# Reading an antibody interface with a DNA-packaging protein

The starting design is an antibody Fv, made of VH and VL domains, set against a largely helical site on a DNA-packaging protein from Hyphomicrobiales.

Target: MSVSLDLLKSQMNLTGTDDDALLSHKIAAAEQWISDQIGKDLAEIDPMPATLTEAVLQLAAAWYEQREAVLIGIGANEVPFGVRDLIRPYREWVL

Starting design: VH: EVQLEESGGGLVTPGGSLRLSCAASGYTFSSYVMSWVRQTPEKRLEWVAFITSRRNRTSYPDTVKGRFTISRDDAKNTLYLQMSSLQSEDTAMYYCTRLDDPEADYWGRGTTLTVSS VL: QAVVTQESALTTSPGETVTLTCRSSTGAIKLYNDVNWVQEKPDHLFTGLIGAFTLRGAGVPVRFSGSLIGGKAALTITGAQTEDEAIYFCALATDGQEVFGGGTKLTVL

Backbone model:
């Protein structure tokens, strides 16, 4: 399930709707990046663990705040330090 | 209202140097990533350089790395491309662009560089 | 380094819906890679149309829409007009670089 736009906006203390389309894009991008890292589609996880929800929120917020890095394609290398720790327990191993 | 105007193109012999300039107006120049893109005679678009707004980080493709330097003067609202060791493959129309996250980019009208014997 | 592939040419008629595609040699394009669309008209006039896959630039007609479907970026013109005859480039942002497709020449007859 997609992480709530309203939850992200609340966490970032954002009001108004001017950036809603951008914020929704950042949420979807973060969800896809995390899904790729753990080897499982977040949409298939129900209920969503709070730690994965927090990872999506932190990543989307960081990419929104650092739009230059995403714009020129270095955003995947500029992941907040704590996000990798949040997702590590859910990583599927390919053996 | 965003306007980008390139200048400084011309005819250069192989091995030569040239500096392109881009005068920007209609926006807060210092807040945006700026870029140079070129269109070759074969009509291919090739990214040439980025410079970010914060800390002026730069990036280049391998084809120009070490020969081209992008820079900006935020007090003068001007973007530069210093080119050296020019080769015939550098012949192109060079465009100044403002990368407009999240929306569409802005492009100037271009300036022509011809590298020929 | 990715190679970005677009249709070389497409023909449509006024009022028709046409879709241009943009594909990467390295595999499915991801939402975190961002794709932009740019229009070139005959006098070397480049106009940015779409950023971040879907977001229209200021003043861009609503008939232009962008999407990411099945790992390919797409530009759809709903109700094409004769002034839409142009060359359309996609640009993929990845690995700290920008890679342009070869461009699609759209003819509107």
């Amino acid at each position: 399930m997609s992480v709530s736009l309203d939850l992200l906006k609340s966490q970032m203390n954002l009001t108004g709707t001017d950036d809603d389309a951008l914020l929704s894009h950042k949420i979807a991008a973060a969800e896809q990046w995390i899904s790729d890292q753990i080897g499982k589609d977040l949409a298939e996880i129900d209920p969503m663990p709070a730690t994965l929800t927090e990872a999506v929120l932190q990543l989307a917020a960081a990419w929104y705040e650092q739009r230059e890095a995403v714009l020129i394609g270095i955003g995947a290398n500029e992941v907040p330090f704590g996000v990798r720790d949040l997702i590590r327990p859910y990583r599927e191993w390919v053996l | 209202e965003v306007q980008l105007e390139e200048s400084g193109g011309g005819l250069v012999t192989p091995g030569g140097s040239l500096r392109l300039s881009c005068a920007a107006s209609g926006y807060t120049f210092s807040s945006y990533v700026m870029s140079w893109v070129r269109q070759t005679p074969e009509k291919r678009l090739e990214w040439v350089a980025f410079i970010t707004s914060r800390r002026n980080r730069t990036s280049y493709p391998d084809t120009v790395k070490g020969r081209f330097t992008i820079s900006r003067d935020d007090a003068k609202n001007t973007l530069y491309l210093q080119m050296s060791s020019l080769q015939s493959e550098d012949t192109a129309m060079y465009y100044c662009t403002r990368l407009d996250d999240p929306e569409a980019d802005y492009w100037g009208r271009g300036t022509t560089l011809t590298v020929s014997s | 380094q990715a190679v970005v592939t677009q249709e070389s040419a497409l023909t449509t008629s006024p009022g028709e819906t046409v879709t241009l595609t943009c594909r990467s040699s390295t595999g499915a394009i991801k939402l975190y890679n961002d794709v932009n669309w740019v229009q070139e008209k005959p006098d070397h006039l480049f106009t940015g149309l779409i950023g971040a896959f879907t977001l229209r630039g200021a003043g861009v007609p609503v008939r232009f829409s962008g999407s990411l479907i099945g790992g390919k970026a797409a530009l759809t013109i709903t109700g094409a007009q004769t002034e839409d005859e142009a060359i359309y480039f996609c640009a993929l942002a990845t690995d700290g670089q920008e890679v342009f497709g070869g461009g699609t020449k759209l003819t509107v007859l």

Numbering is sequential along each chain. Antibody residues are marked VH or VL, and unmarked residues belong to the target.

VL CDR-L1 lies along the helix bearing His25, Gln32 and Asp36, while CDR-L3 makes backbone hydrogen bonds with Ile72 and Gly73. The VH loops cover Arg67, Glu68, Leu71 and Ile72 and reach Leu22 and Glu78.

Every structure and every shift in binding described here is calculated, with no measurement to confirm it. Each mutant is built from and compared with the reference, the best design so far.

## VH phenylalanine 50 to isoleucine; VL tyrosine 32 to tryptophan

VH Phe50 rests on Ile72. VL Tyr32 lies against Gln32, Trp33 and Trp63 and hydrogen-bonds to Asp36. What follows from replacing both rings?

Prediction: The mutant is expected to be a far weaker binder, and no reliable binding mode emerges. Tryptophan is bulkier and lacks tyrosine's hydroxyl, while isoleucine may fall short of Ile72. Either could be responsible.

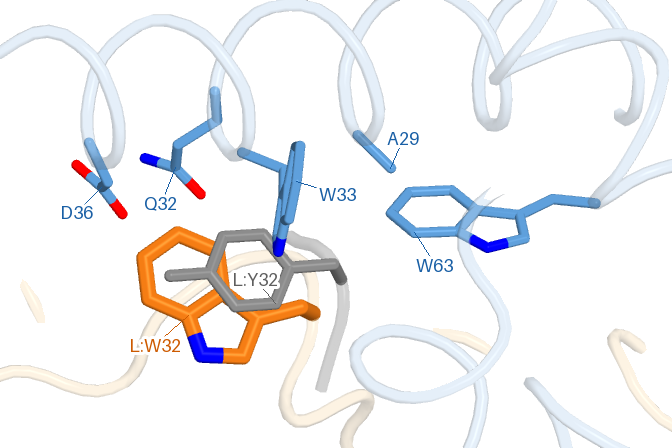
VL tyrosine 32 to tryptophan, overlaid on the reference pose near Trp33, Asp36 and Trp63, with the old side chain gray, the new orange and the target blue. The close-ups each come from a single predicted structure, whose polar contacts are dashed; the description keeps to bonds found in a majority of the models.

## VH threonine 52 to methionine; VH leucine 99 to phenylalanine

VH Thr52 touches Glu68, and VH Leu99 touches Leu71. What do larger hydrophobic side chains do here?

Prediction: Computed binding is about level. VH Met52 adds Leu71 and VH Phe99 adds Val70, but hydrogen bonds to His25 and Gly73 disappear elsewhere, so gains and losses may cancel.

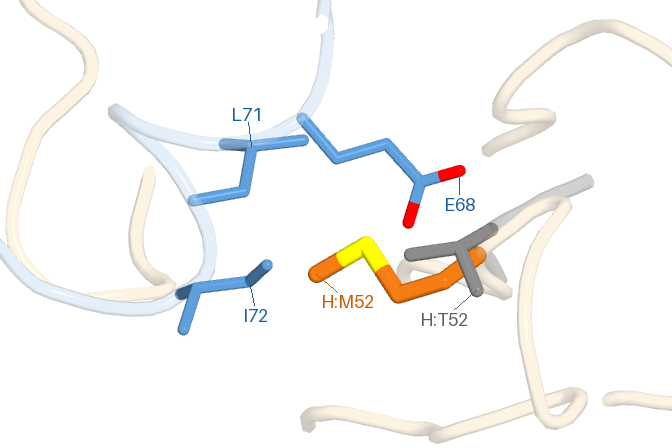
VH threonine 52 to methionine, with Glu68, Leu71 and Ile72.

## VH threonine 52 to asparagine; VL lysine 30 to tyrosine; VL phenylalanine 53 to tyrosine

VH Thr52 meets Glu68 and VL Phe53 meets His25. VL Lys30 lies on Gln32 and forms a salt bridge with Asp36. How does this trio fare?

Prediction: Computed binding goes down sharply. VH Asn52 only grazes Glu68, VL Tyr30 touches Gln32 and Asp36 without a charge pair, and VL Tyr53 stays on His25. Hydrogen bonds to His25 and Gly73 also go. The losses may add up, though none is isolated.

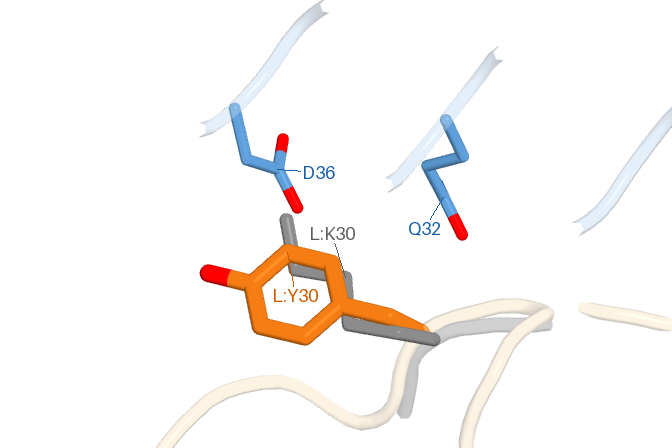
VL lysine 30 to tyrosine, with Gln32 and Asp36.

## VH threonine 52 to isoleucine; VL tyrosine 32 to arginine; VL phenylalanine 53 to histidine

VH Thr52 contacts Glu68, VL Phe53 contacts His25, and VL Tyr32 spans Gln32, Trp33, Asp36 and Trp63. What happens with a positive charge near Asp36?

Prediction: The calculation strongly disfavors the mutant and cannot place it with confidence. Arginine might pair with Asp36 yet fit the tryptophans less well than a ring does. The other two changes could also contribute.

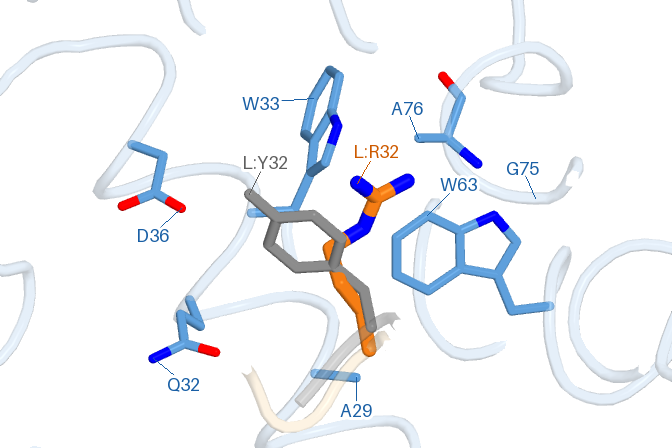
VL tyrosine 32 to arginine, overlaid on the reference pose near Trp33, Asp36 and Trp63.

## VH arginine 57 to serine; VL tyrosine 32 to glutamate

VH Arg57 pairs with Glu78, and VL Tyr32 bonds to Asp36 beside the two tryptophans. How does a more negative binder do?

Prediction: It is a much poorer predicted binder, with no dependable pose. Serine cannot form the salt bridge, and glutamate replaces a ring with a charge that Asp36 probably repels.

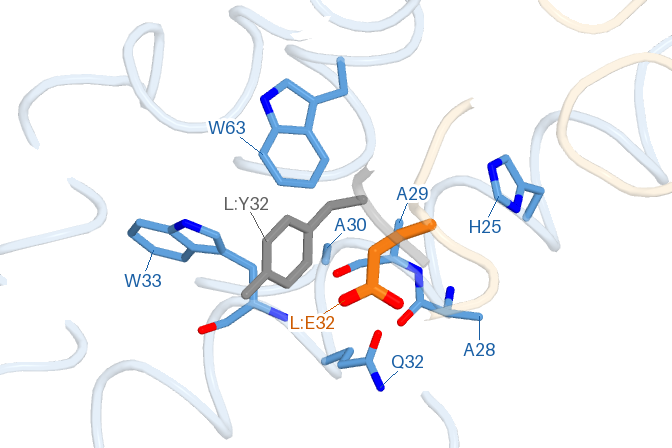
VL tyrosine 32 to glutamate, overlaid on the reference pose near Gln32, Trp33 and Trp63.

## VL aspartate 34 to valine; VL alanine 52 to threonine; VL glycine 96 to phenylalanine

VL Asp34 hydrogen-bonds to His25, which VL Ala52 just brushes. VL Gly96 bonds to Gly73, backbone to backbone. What is the combined effect?

Prediction: Computed binding drops steeply, and the model settles on no trustworthy complex. Two branched side chains near His25, or a rigid ring beside Gly73, may fit badly, but their effects cannot be separated.

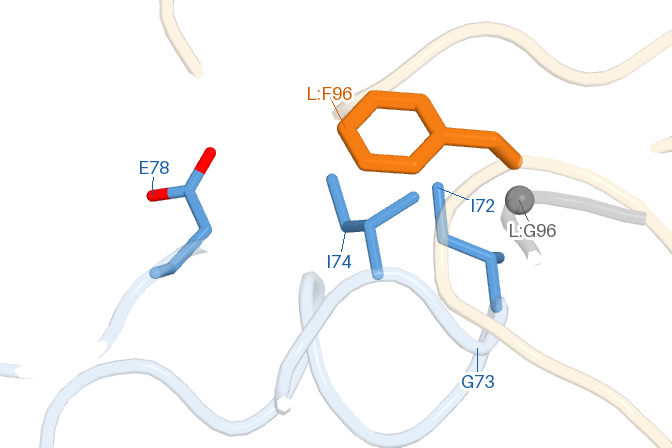
VL glycine 96 to phenylalanine, overlaid on the reference pose near Ile72, Gly73 and Ile74.

## VL alanine 93 to tyrosine; VL glycine 96 to proline

VL Ala93 lightly touches Val70, Leu71 and Gly73, and VL Gly96 holds the backbone of Gly73. How does CDR-L3 respond?

Prediction: The mutant is expected to be a weaker binder. VL Tyr93 settles on Leu71, but VL Pro96 loses the hydrogen bond and only skims Ile72 and Gly73. Proline lacks an amide hydrogen and restricts the backbone, making it the likelier cause.

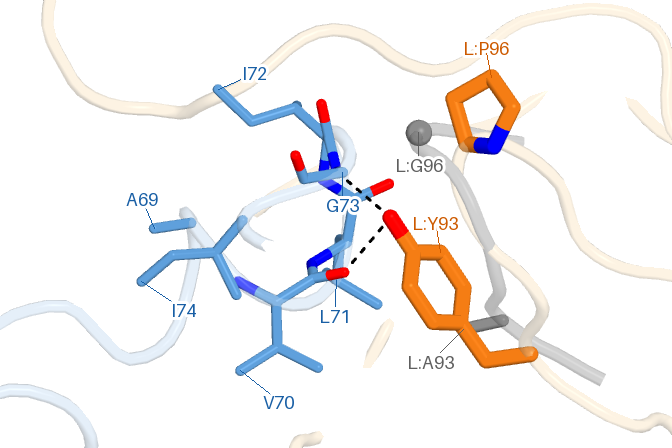
VL alanine 93 to tyrosine and glycine 96 to proline, with Leu71, Ile72 and Gly73.

## VL lysine 30 to alanine; VL aspartate 95 to asparagine

VL Lys30 contacts Gln32 and pairs with Asp36, while VL Asp95 bonds to Gly73 through its backbone. What does removing both charges do?

Prediction: The calculation shows no clear preference. VL Asn95 keeps the backbone bond. VL Ala30 scarcely reaches Gln32 and gives up the salt bridge, which suggests that this bridge is dispensable or that new packing on Ile72, Asp36 and Leu22 compensates.

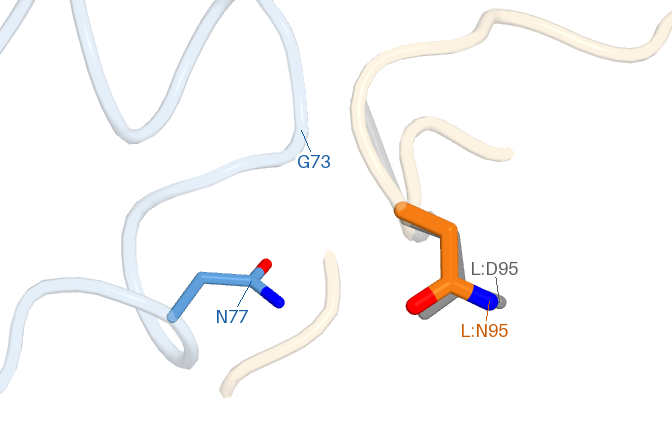
VL aspartate 95 to asparagine, with Gly73 and Asn77.

## VH arginine 54 to asparagine; VH aspartate 101 to tryptophan; VL alanine 93 to tyrosine

VH Arg54 grazes Glu68, and VL Ala93 grazes Val70, Leu71 and Gly73. VH Asp101 lies against Leu71 and pairs with Arg67. How do two added rings fare?

Prediction: Computed binding is essentially unchanged. VH Asn54 remains marginal, VH Trp101 covers Arg67, Val70 and Leu71, and VL Tyr93 meets Leu71. The extra packing may offset the lost salt bridge and a lost bond to Gly73.

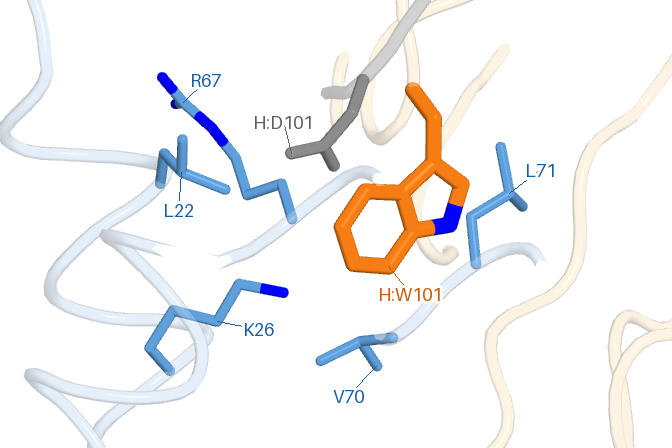
VH aspartate 101 to tryptophan, with Arg67, Val70 and Leu71.

## VH aspartate 101 to glutamate; VL glycine 96 to methionine; VL glutamate 98 to tryptophan

VH Asp101 contacts Arg67 and Leu71, VL Gly96 bonds to Gly73, and VL Glu98 has no stable partner. What comes of enlarging all three?

Prediction: Computed binding goes up, and this mutant becomes the reference. VH Glu101 pairs with Lys26 and packs against Leu22, Arg67, Val70 and Leu71. VL Met96 lies on Ile72 and bonds to its backbone, and VL Trp98 hydrogen-bonds to the backbone of Leu71. Longer reach plausibly helps, but the three changes share the credit.

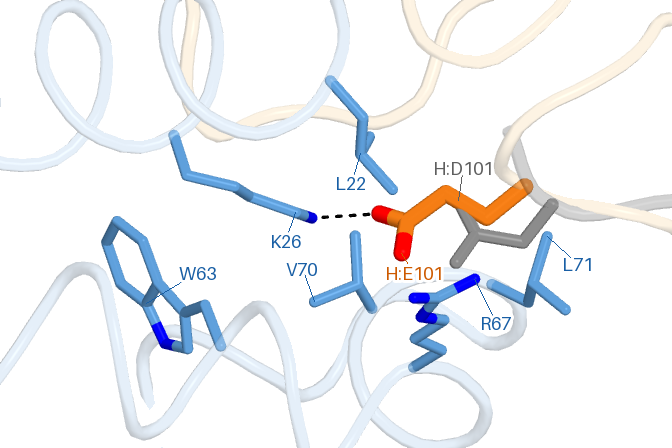
VH aspartate 101 to glutamate, with Leu22, Lys26, Arg67 and Leu71.

## VL leucine 31 to proline; VL aspartate 95 to asparagine

VL Leu31 packs along His25, Ala28, Ala29 and Gln32, with backbone hydrogen bonds to His25 and Gln32. VL Asp95 bonds to Gly73. How does this pair behave?

Prediction: The mutant is heavily disfavored by the calculation and has no convincing pose. Since VL Asn95 was tolerated earlier, suspicion falls on proline, which may disrupt the backbone bonding of CDR-L1.

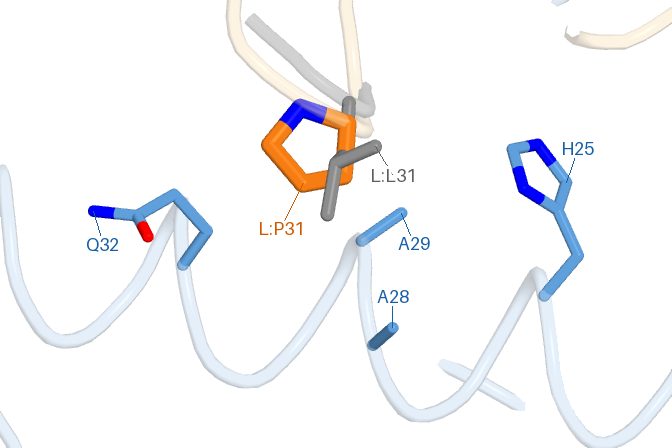
VL leucine 31 to proline, overlaid on the reference pose near His25, Ala28, Ala29 and Gln32.

## VH serine 53 to glycine; VH glutamate 101 to methionine; VL alanine 52 to leucine

VH Ser53 bonds to Glu68 through both side chain and backbone. VH Glu101 pairs with Lys26 amid broad packing, and VL Ala52 brushes Leu22 and His25. What does a less polar interface do?

Prediction: This is a poorer predicted binder. VH Gly53 retains only the backbone bond, and VH Met101 touches only Leu71. VL Leu52 gains packing on His25 as VL Leu31 loses it. The missing polar bonds and thinner packing probably both count.

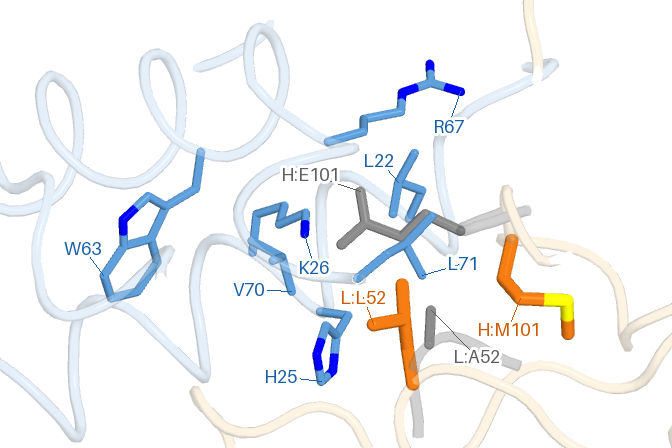
VH glutamate 101 to methionine and VL alanine 52 to leucine, with His25, Lys26 and Leu71.

## VH asparagine 56 to glycine; VL lysine 30 to arginine; VL leucine 55 to isoleucine

VH Asn56 makes no lasting contact. VL Lys30 meets Gln32 and Asp36, and in this reference VL Leu55 rests on Ala21 and Leu22. Which way does the mutant move?

Prediction: It is expected to be a stronger binder and takes over as the reference. VL Arg30 keeps the same packing and salt bridge, VL Ile55 retains only Ala21, and VH Gly56 stays clear of the target. Although VH Thr52 regains Glu68, the contacts do little to explain the gain.

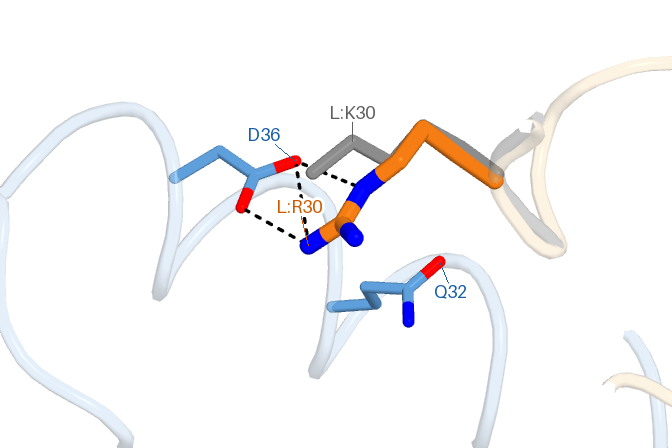
VL lysine 30 to arginine, with Gln32 and Asp36.

## VL arginine 30 to lysine; VL leucine 31 to tyrosine

VL Arg30 contacts Gln32 and Asp36, and VL Leu31 lies across His25, Ala28, Ala29 and Gln32. How does a ring sit on this helix?

Prediction: Computed binding goes down by a wide margin. VL Lys30 preserves the salt bridge. VL Tyr31 keeps the backbone bonds but loses Ala28, and VL Asp34 slips off Leu71. Lysine served in earlier references, so an oversized ring is the likelier cause, though such small contact losses hardly explain the drop.

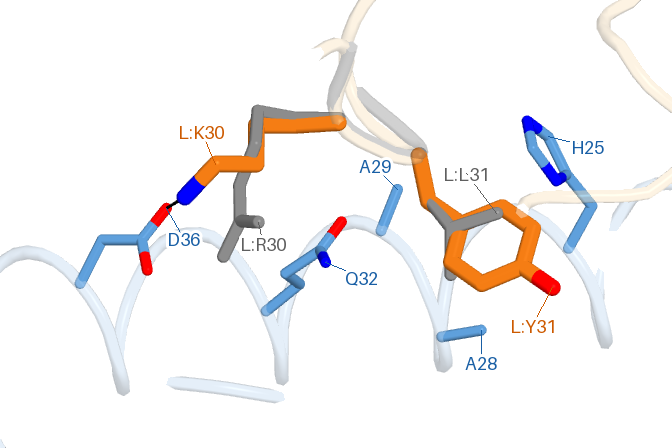
VL leucine 31 to tyrosine and arginine 30 to lysine, with Ala28, Gln32 and Asp36.

## VH proline 102 to lysine; VL aspartate 34 to phenylalanine

VH Pro102 touches Leu22. VL Asp34, no longer bonded to His25, lies against Val70 and Leu71. What happens when one position gains a charge and the other loses one?

Prediction: The mutant is favored by the calculation and becomes the reference. VH Lys102 pairs with Asp19 and hydrogen-bonds to the backbone of Asp18. VL Phe34 packs on Val70 and Leu71, whose nonpolar surface probably suits it better than a carboxylate. VL Thr54 also gains a bond to His25. Either change, or both, may drive the gain.

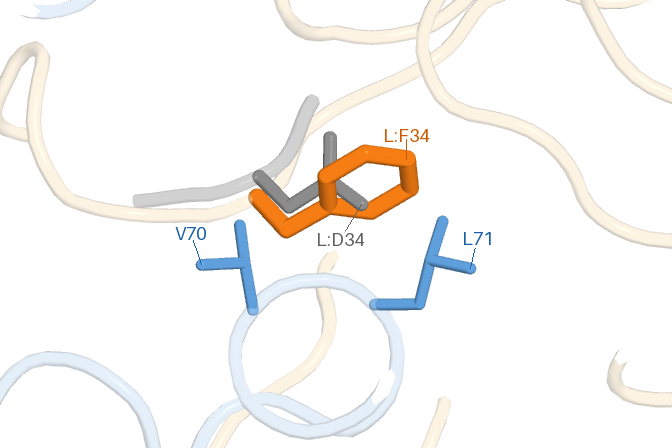
VL aspartate 34 to phenylalanine, with Val70 and Leu71.

## VH tyrosine 32 to phenylalanine; VL tyrosine 32 to histidine

VH Tyr32 has no steady target contact, whereas VL Tyr32 engages Gln32, Trp33, Asp36 and Trp63. What follows from exchanging both tyrosines?

Prediction: Computed binding holds roughly steady, so the reference stays. VH Phe32 remains away from the target. VL His32 loses Gln32 and the Asp36 bond but keeps both tryptophans, suggesting that a modest ring against them matters more than the hydroxyl.

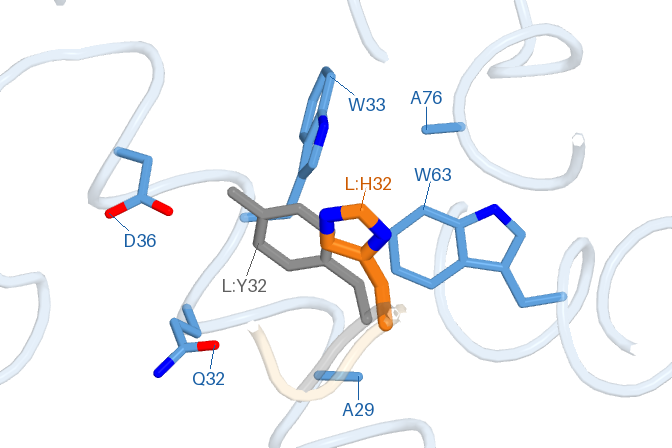
VL tyrosine 32 to histidine, with Trp33, Asp36 and Trp63.

## The resulting design

The best design carries VH Gly56, Glu101 and Lys102 with VL Arg30, Phe34, Ile55, Met96 and Trp98. It is a far better predicted binder than the start, with a confidently modelled interface.

Final design: VH: EVQLEESGGGLVTPGGSLRLSCAASGYTFSSYVMSWVRQTPEKRLEWVAFITSRRGRTSYPDTVKGRFTISRDDAKNTLYLQMSSLQSEDTAMYYCTRLDEKEADYWGRGTTLTVSS VL: QAVVTQESALTTSPGETVTLTCRSSTGAIRLYNFVNWVQEKPDHLFTGLIGAFTIRGAGVPVRFSGSLIGGKAALTITGAQTEDEAIYFCALATDMQWVFGGGTKLTVL

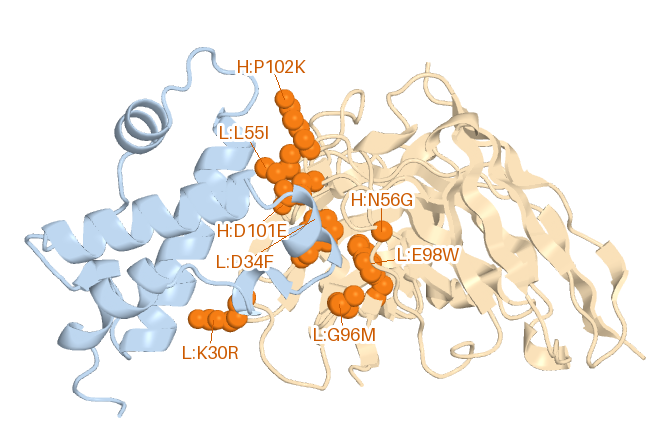
The whole final complex, with the target pale blue, the binder pale orange and side chains that differ from the start as orange spheres.

## What this target wants

Along the helix from His25 to Asp36, the predictions favor leucine at VL 31 with its backbone bonds intact, and tyrosine or histidine at VL 32 against Trp33 and Trp63. Arginine at VL 30 complements Asp36, although that salt bridge appears optional.

Around Val70, Leu71 and Ile72, they favor hydrophobic cover from VH Val33, Phe50 and Leu99 and VL Phe34. VL Asp95, Met96 and Trp98 add hydrogen bonds to the target's backbone. The preferred polar partners are VH Ser53 for Glu68, VH Glu101 for Lys26 and VH Lys102 for Asp19.

The calculations argue against proline at VL 31 or 96, tyrosine at VL 31, phenylalanine at VL 96, and tryptophan or a charged side chain at VL 32. Each of these appears only alongside other changes, so the individual preferences remain inferences.